Engineer: The target is a transglycosylase from Bacillaceae: MKVICDECKKEFEIDLQTEIAKDNIEKNFFVCPNCDKEYIAFCTNQSVRKNQASIRMLYRDLRVAKTKKQNDKIKSKIKELEIVIKNEMDNLKGLIITSTD

The starting nanobody, numbered sequentially along its chain, is: DVQLVESGGGLVQPGGSLRLSCAASGFTLSKYSMGWFRQAPGKEREFIGAISAIGGIIYYAVSEKGRFTISRDNSKNTLYLQMNSLRPEDTAVYYCAAVPWYLGFGLEEDWLYWGQGTLVTVSS

The predicted pose of the binder on its target:
């Protein structure tokens, strides 16, 4: 899959890479081979990945919900879990970005 | 509620151009990876290209390189697909899709929100 680097404007193939960073954080990123710009796609840990799986199940349940009551209950659970996931992922990315090595 | 609505489809002659729009509501566009897909009659849905939530990186399927351009206008909460040099094989229903930054980059098949589609017909 080819992309255009927003830094140097040259095309390159995305090669998504995963590194295990400190505290067992998975860093998912790719690099422009022309200018070496790193694109951090996302950072996860086991807790985030477990919660991501749970919220994806809720989205599947939402697609097949038959009543407004079921729909509203599922939406409420999605909102709660979304906040947990967002906060945790923001924290993980902050830990990786503030780590100077 | 999250909603995506495509528009701009229609009938166009081979060699022509169209610009598709995807109006988003219920979320801030820049916090989502946004993608364009199409499905021709009797075929599987095909990825065209996307713009990532993180970094605003635009990427395209190799087969569509050079003819299609993705852009977004965050002030209008709208994603665009500019299609040039259209061919009869570009005839399809075109969809926009979205996934929030915390659930994926948009390179995988786990897109969560889909528009209803807009029909593009390329015929003489």
């Amino acid at each position: 899959m080819k992309v255009i680097c927003d830094e140097c404007k040259k095309e390159f193939e995305i090669d998504l890479q995963t590194e295990i960073a400190k505290d067992n954080i998975e860093k998912n990123f790719f690099v422009c081979p022309n200018c070496d710009k790193e694109y951090i796609a996302f950072c996860t840990n086991q807790s985030v990945r477990k919660n991501q799986a749970s919220i994806r199940m809720l989205y599947r349940d939402l697609r097949v919900a038959k009543t407004k009551k079921q729909n509203d209950k599922i939406k409420s659970k999605i909102k709660e879990l979304e906040i947990v996931i967002k906060n945790e992922m923001d924290n993980l990315k902050g830990l990786i970005i503030t780590s100077t090595d | 509620d999250v909603q995506l609505v495509e528009s701009g489809g229609g009938l166009v002659q081979p060699g022509g151009s169209l610009r598709l729009s995807c109006a988003a509501s219920g979320f801030t566009l820049s916090k989502y990876s946004m993608g364009w897909f199409r499905q021709a009659p009797g075929k599987e849905r095909e990825f065209i290209g996307a713009i990532s939530a993180i970094g605003g990186i635009i990427y395209y399927a190799v087969s569509e390189k050079g003819r299609f351009t993705i852009s977004r206008d965050n002030s209008k909460n709208t994603l665009y697909l500019q299609m040039n040099s259209l061919r009869p094989e570009d005839t399809a229903v075109y969809y926009c899709a979205a996934v929030p930054w915390y659930l994926g980059f948009g390179l995988e098949e786990d897109w969560l929100y889909w528009g209803q589609g807009t029909l593009v017909t390329v015929s003489s």

Analyst: Every structure here, and every verdict on whether binding rises, falls or holds, is computed rather than measured.

Engineer: Does Ile58Pro + Asp110Thr + Leu112Tyr in the binder improve its fit to the target?

Analyst: No, predicted binding worsens. In the starting design, our reference, CDR3's Asp110 forms a salt bridge with target Arg56 and Leu112 rests against target Tyr59, while CDR2's Ile58 grazes target Ile4. The candidate has no reliable placement. Threonine cannot supply the lost charge and proline may distort its strand, but neither can be singled out.

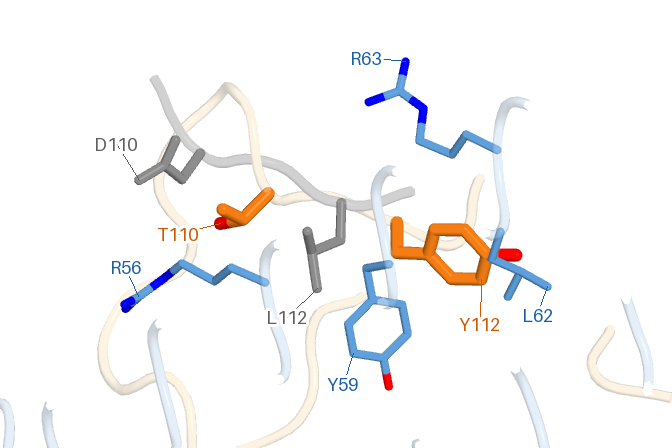
Leu112Tyr and Asp110Thr near target Arg56, Tyr59, Leu62 and Arg63, with old side chains gray, new ones orange and target residues blue. Only one of the repeated predictions is pictured each time, with dashes for its possible hydrogen bonds; the description keeps to bonds found in a majority of the models.

Engineer: Imagine a binder differing from the reference only by Ile57Val + Trp101Ser + Gly104Leu. How does its affinity compare?

Analyst: Its predicted affinity is far lower. Binder Ile57 lies against target Phe30 and Tyr39, Trp101 covers target Lys86 and Met89, and Gly104 has no lasting contact. The new contacts are uncertain, but serine gives up a broad aromatic surface, valine shortens a hydrophobic side chain, and leucine may crowd the loop.

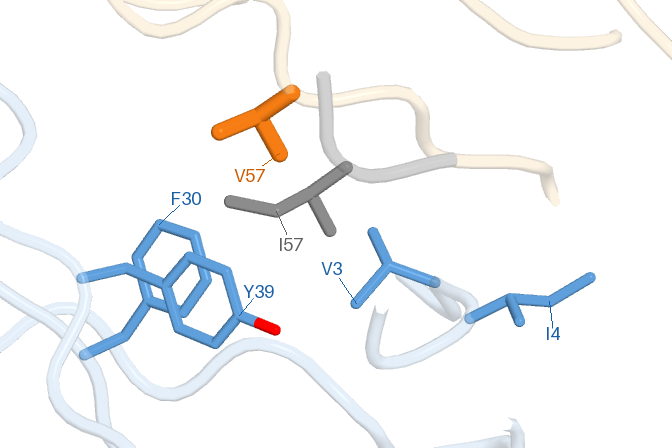
Ile57Val beside target Val3, Ile4, Phe30 and Tyr39.

Engineer: Tell me what Leu103Lys + Leu107Val does to affinity.

Analyst: It lowers predicted affinity sharply, leaving no trustworthy bound structure. The reference's Leu103 nestles among target Gln52, Ile55 and Arg56 on a helix, and its backbone hydrogen-bonds to that arginine. Lysine would bring a positive charge beside another. Valine may also fall short of target Met1 and Ile14, which binder Leu107 reaches.

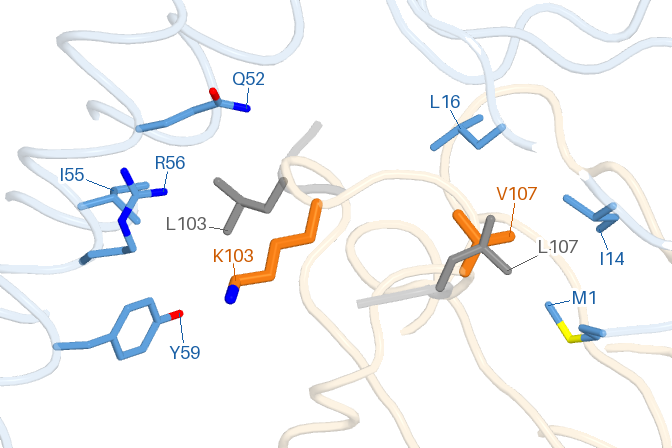
Leu103Lys and Leu107Val with target Met1, Ile14, Gln52, Ile55 and Arg56.

Engineer: Would the nanobody bind better or worse after Tyr59Ala + Leu112Asn?

Analyst: Worse, by prediction. The binder's Tyr59, in CDR2, sits against target Met1 and Val3, while its Leu112 meets the target's own Tyr59. The candidate cannot be placed with confidence. Removing the ring and making the leucine polar probably weakens two separate hydrophobic patches.

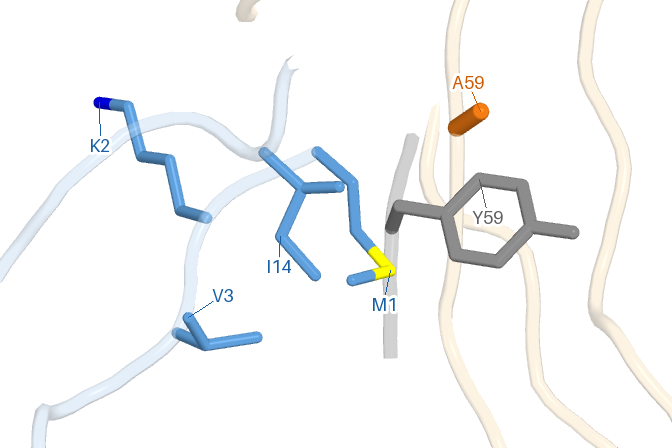
Binder Tyr59Ala near target Met1, Lys2, Val3 and Ile14.

Engineer: For Ile57Leu + Leu112Ile, which way does binding move, if at all?

Analyst: Upward: predicted binding improves, and this becomes the reference. Binder Leu57 keeps target Phe30 and Tyr39 and adds Val3, while Ile112 retains target Tyr59. Both substitutions preserve size and hydrophobicity but move the branch point. The added contact suggests leucine fits these target strands better, though either substitution could contribute.

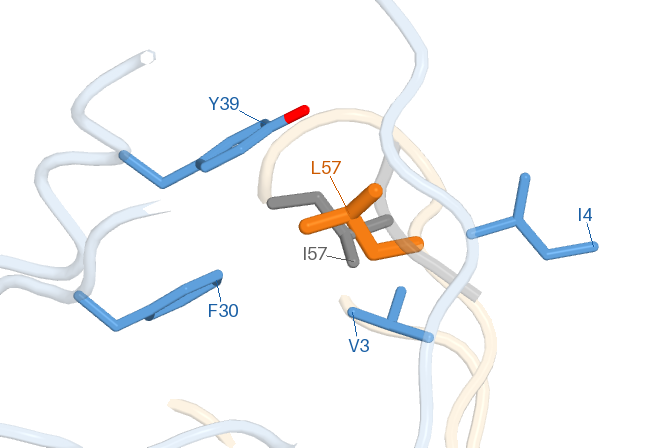
Ile57Leu among target Val3, Ile4, Phe30 and Tyr39.

Engineer: Is Ile54Leu + Leu57Asn + Leu107Ser deleterious to binding?

Analyst: Yes, it is predicted to be, and the binder shifts. Its residue 54 moves from target Ala41 to Phe42, Asn57 leaves the aromatic patch for target Asp15 and Leu16, and Ser107 makes no stable contact. Binder Tyr102 also loses its hydrogen bond to target Glu82. New contacts with target Tyr59 and Arg56 apparently cannot make up for two leucines turning polar.

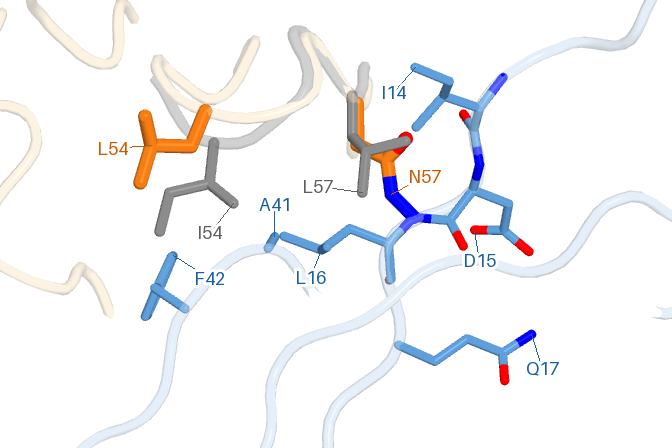
Leu57Asn and Ile54Leu near target Asp15, Leu16, Ala41 and Phe42, with the old binder laid onto the new pose.

Engineer: Does Ala53Gly + Ile54Arg + Glu108Gly make the interface more complementary?

Analyst: Yes, modelled binding improves, and all three join the reference. Binder Arg54 exchanges packing against target Ala41 for a salt bridge with target Asp90, despite the target's positive Lys93 nearby. Gly53 makes no lasting contact, and Gly108 only brushes target Met1. Framework Tyr60 now meets target Lys2, and Val62 meets target Met1 and Glu13, although Leu57 loses target Phe30. The salt bridge may help, but so may glycines that let the loops resettle.

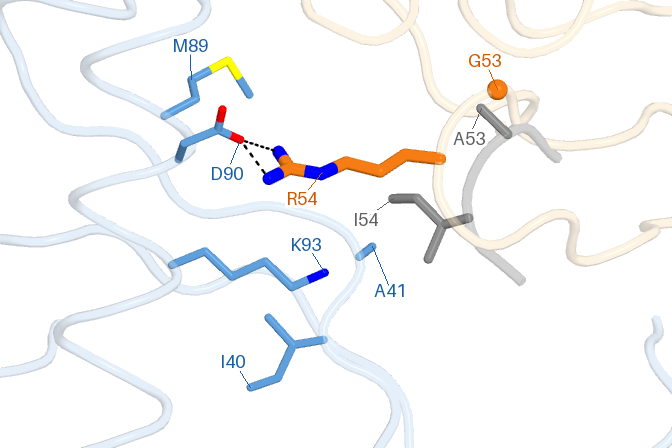
Ile54Arg and Ala53Gly near target Ala41, Met89, Asp90 and Lys93.

Engineer: Suppose the reference takes on Arg54Gly + Leu103Phe + Ile112Leu. How does affinity compare?

Analyst: It is computed to be much lower, with no dependable pose. Glycine removes the bridge to target Asp90, phenylalanine may be too bulky for Leu103's place against the target helix, and residue 112 reverts to its original shape beside target Tyr59. Any of these could matter.

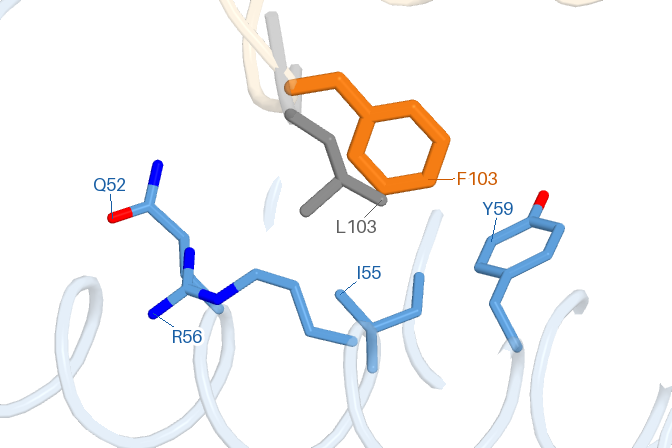
Leu103Phe against target Gln52, Ile55, Arg56 and Tyr59.

Engineer: What does just Arg54Gly + Ile112Leu do to affinity?

Analyst: It also lowers predicted affinity greatly, again without a clear placement, so a large loss does not require Leu103Phe. Leucine at 112 already contacts target Tyr59 in the starting design, which makes Arg54Gly the likelier cause. Besides deleting the salt bridge, it creates a run of glycines that may leave CDR2 too floppy. The pair is not separated, however.

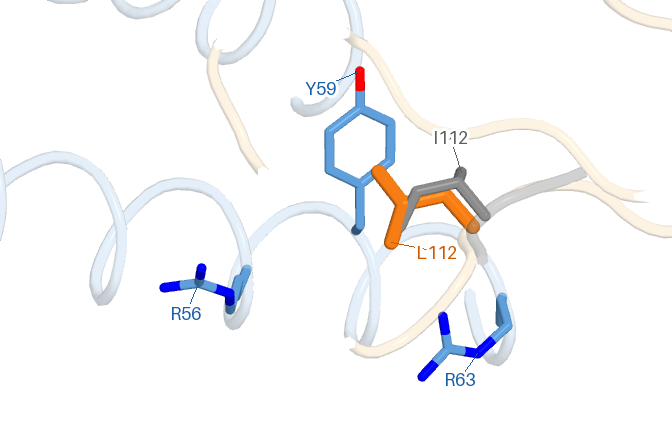
Ile112Leu beside target Arg56, Tyr59 and Arg63.

Engineer: Is binding better or worse after Arg54Asn + Leu107Tyr?

Analyst: Worse, according to the prediction. Binder Asn54 hydrogen-bonds to the backbone of target Ala41 in place of the salt bridge. Tyr107 keeps target Met1 but loses the leucine's contact with target Leu16. Binder Leu57 trades target Tyr39 for Phe30, and framework Tyr60 and Val62 slip off target Lys2 and Met1. The new hydrogen bond seems insufficient to offset these losses.

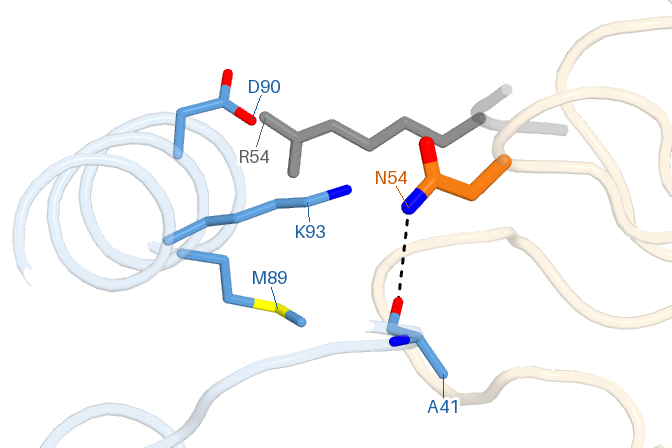
Arg54Asn with target Ala41, Met89, Asp90 and Lys93.

Engineer: Give me the direction of any change with Leu57Phe + Glu109Trp.

Analyst: Downward: modelled binding deteriorates. Binder Phe57 keeps target Tyr39 and adds Phe30, so its contacts do not explain the decline. Glu109 only skims target Arg56, but Trp109 finds no steady partner, and neighbouring Asp110 loses its backbone hydrogen bond to that arginine. Disturbing this acidic stretch beside a positive residue may be the cost.

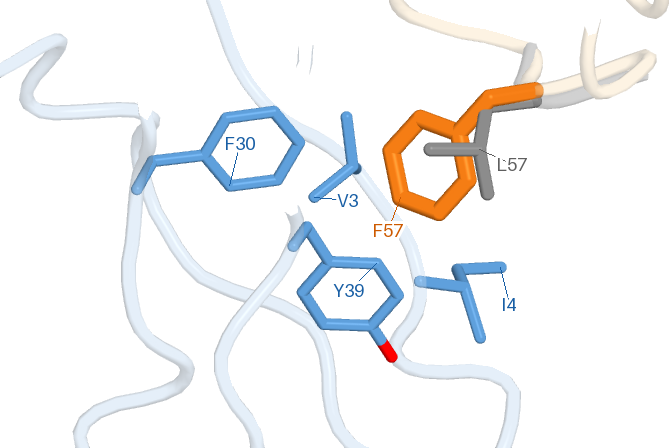
Leu57Phe near target Val3, Ile4, Phe30 and Tyr39.

Engineer: Does Arg54Met + Pro100Val + Phe105Ile harm binding?

Analyst: Yes, the predicted harm is severe, and no convincing complex emerges. Methionine cannot form a salt bridge with target Asp90, and isoleucine lacks the ring that binder Phe105 sets against target Phe42. Binder Pro100 scarcely reaches target Tyr59 but may brace CDR3. Their separate effects are unknown.

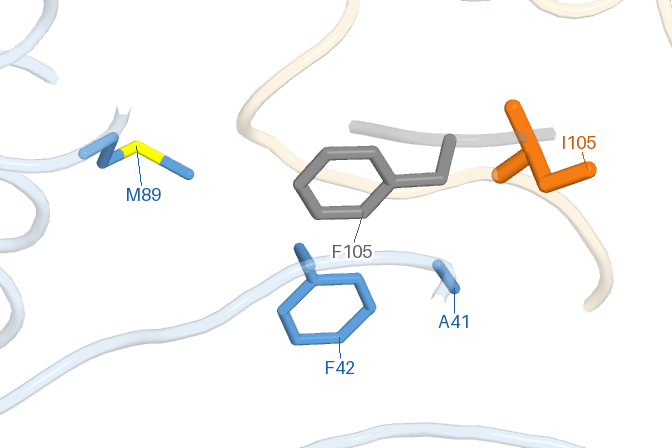
Phe105Ile near target Ala41, Phe42 and Met89, with the candidate laid onto the earlier design's pose.

Engineer: Does Tyr59Phe + Tyr102Met + Gly104Gln improve complementarity?

Analyst: No, predicted binding is far worse, and the new contacts are unresolved. Binder Tyr102 lies against target Ile55, Glu82, Ile85 and Lys86, a helical surface that flexible methionine would probably fill less well. Binder Tyr59, against target Met1 and Ile14, loses only its hydroxyl. Glutamine adds bulk at 104, where glycine has no regular partner.

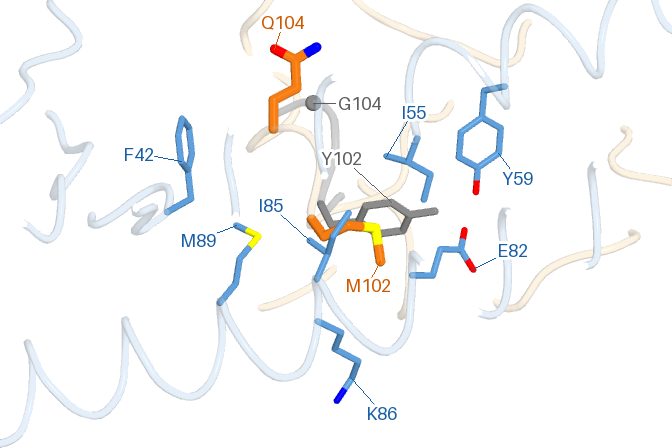
Tyr102Met and Gly104Gln with target Phe42, Ile55, Glu82, Ile85 and Lys86.

Engineer: Picture the reference with only Leu29Ile + Gly55Asn + Gly104Pro changed. Where does its affinity stand?

Analyst: Predicted affinity is higher, so this becomes the reference. Unlike the glycine, binder Pro104 presses against target Phe42, and it takes over from Leu103 the backbone hydrogen bond to target Arg56. Asn55 lightly touches target Ile40 and Asp101, while CDR1's Ile29 has no stable contact. Binder Arg54 swaps its salt bridge for a hydrogen bond to target Ala41's backbone, Leu57 regains target Phe30, and Phe105 reaches target Met1. Proline may hold CDR3 in a useful shape, though its contribution is not isolated.

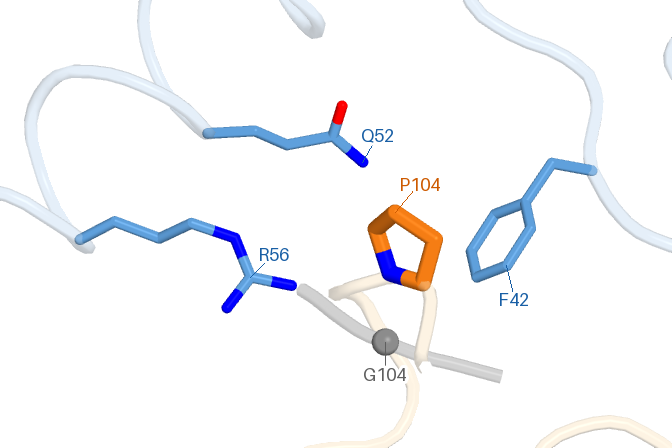
Gly104Pro beside target Phe42, Gln52 and Arg56.

Engineer: Would it bind better or worse with Ile58Pro + Tyr59His + Tyr102Leu?

Analyst: Much worse in the prediction, with no credible pose. Binder Tyr59 now spans target Met1, Val3, Ile14 and Phe30, a hydrophobic patch probably less suited to the smaller, more polar histidine. Leucine cannot reproduce Tyr102's side-chain hydrogen bond to target Glu82. Binder Ile58 makes only glancing contacts, but proline could bend the backbone there.

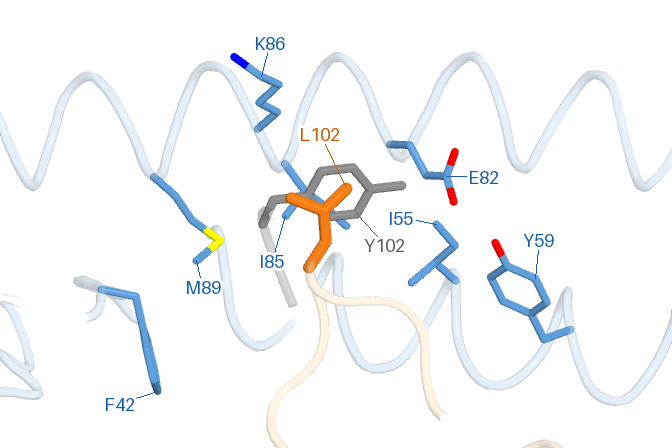
Tyr102Leu among target Ile55, Glu82, Ile85, Lys86 and Met89.

Engineer: In which direction, if any, does Leu57Phe + Leu103Gly + Gly106Thr move binding?

Analyst: Steeply downward, as computed, and the bound arrangement is uncertain. Glycine strips away the side chain lying against target Gln52, Ile55 and Arg56, a plausible cause. Phenylalanine may also crowd Leu57's site, and threonine adds a branch where binder Gly106 just grazes target Met1.

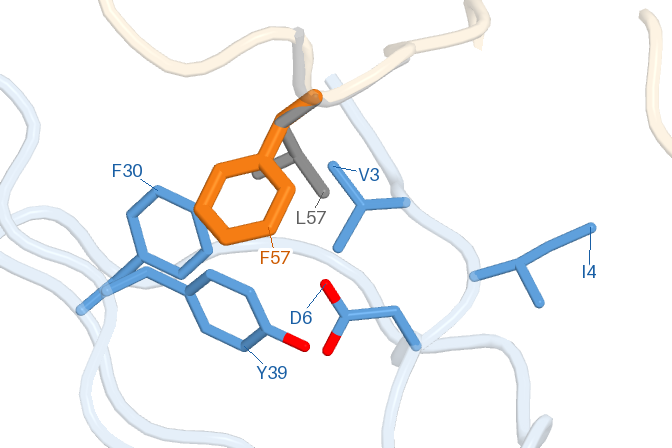
Leu57Phe near target Val3, Asp6, Phe30 and Tyr39, with the candidate laid onto the earlier design's pose.

Engineer: Is Leu57Val + Trp101Leu + Gly106Tyr detrimental?

Analyst: Yes, binding is expected to weaken. Binder Val57 loses target Phe30, and Leu101 loses target Met89 and hardly reaches Lys86. Binder Tyr106 gains packing with target Met1, Leu16, Ala41 and Phe42, and Asp110 bridges to target Arg56 again, but Arg54 and Pro104 lose their hydrogen bonds. New contacts apparently do not repay the loss of established ones.

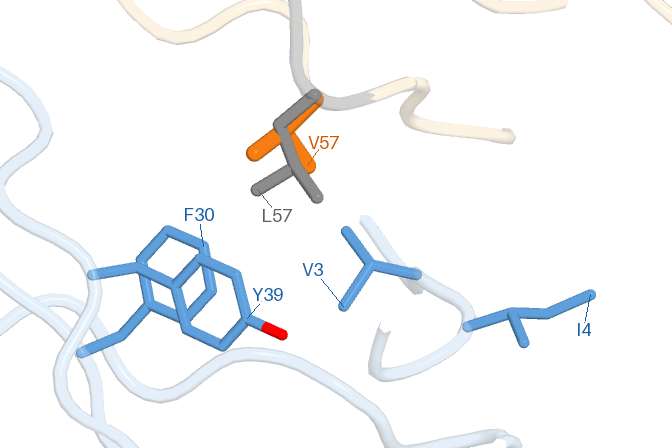
Leu57Val beside target Val3, Ile4, Phe30 and Tyr39.

Engineer: Does Leu57Asn + Ile58Thr + Leu107Arg give a better fit?

Analyst: No, predicted binding worsens greatly. Binder Asn57 merely brushes target Tyr39, where leucine also covers Val3 and Phe30. Thr58 loses the isoleucine's light contacts, and Arg107 leaves target Met1. Framework Tyr60, Val62 and Glu64 also give up contacts with the target's first residues. Polar side chains seem poorly matched to this hydrophobic face.

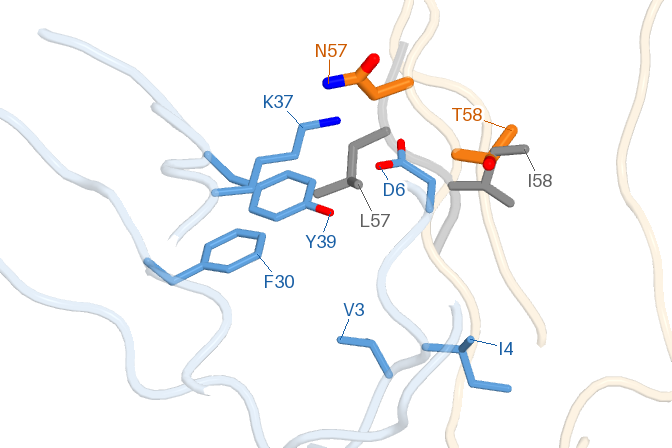
Leu57Asn and Ile58Thr near target Val3, Ile4, Phe30 and Tyr39.

Engineer: Which design is best overall?

Analyst: The one carrying Leu29Ile + Ala53Gly + Ile54Arg + Gly55Asn + Ile57Leu + Gly104Pro + Glu108Gly + Leu112Ile. It is predicted to bind far better than the start, with a confidently modelled interface.

Its sequence is: DVQLVESGGGLVQPGGSLRLSCAASGFTISKYSMGWFRQAPGKEREFIGAISGRNGLIYYAVSEKGRFTISRDNSKNTLYLQMNSLRPEDTAVYYCAAVPWYLPFGLGEDWIYWGQGTLVTVSS

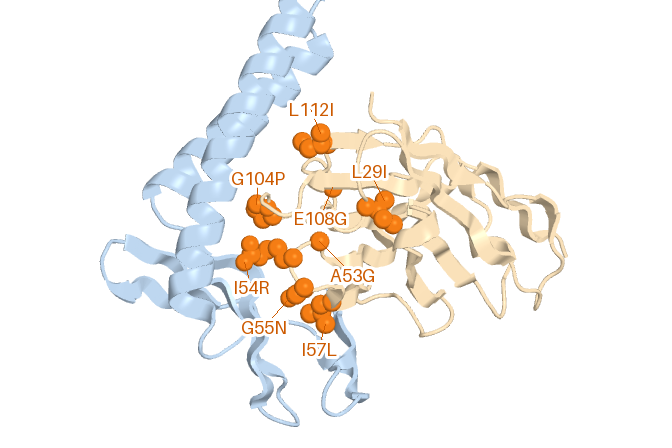
The whole final complex, with the target pale blue, the binder pale orange and side chains that differ from the start as orange spheres.

Engineer: What does this target want from a binder?

Analyst: The predictions favor hydrophobic coverage of two surfaces. Against the target's helices, CDR3 supplies large aromatics at Trp101 and Tyr102 and branched aliphatic side chains at Leu103 and Ile112. The backbones of Pro104 and Asp110 hold target Arg56, and framework Asp1 pairs with target Lys75.

Against the target's strands and N-terminus, they favor binder Leu57 and Tyr59, with Phe47, Val62, Phe105 and Leu107 gathered around target Met1, and framework backbone hydrogen bonds to target Lys2. Arginine is favored at binder position 54, although its salt bridge is absent from the best design.

They argue against polar or charged residues at binder positions 57, 103 and 107, against shrinking the aromatics, and against proline at 58. Added bulk can gain contacts while predicted binding still falls. Since the substitutions come in groups, these preferences for single positions remain inferences.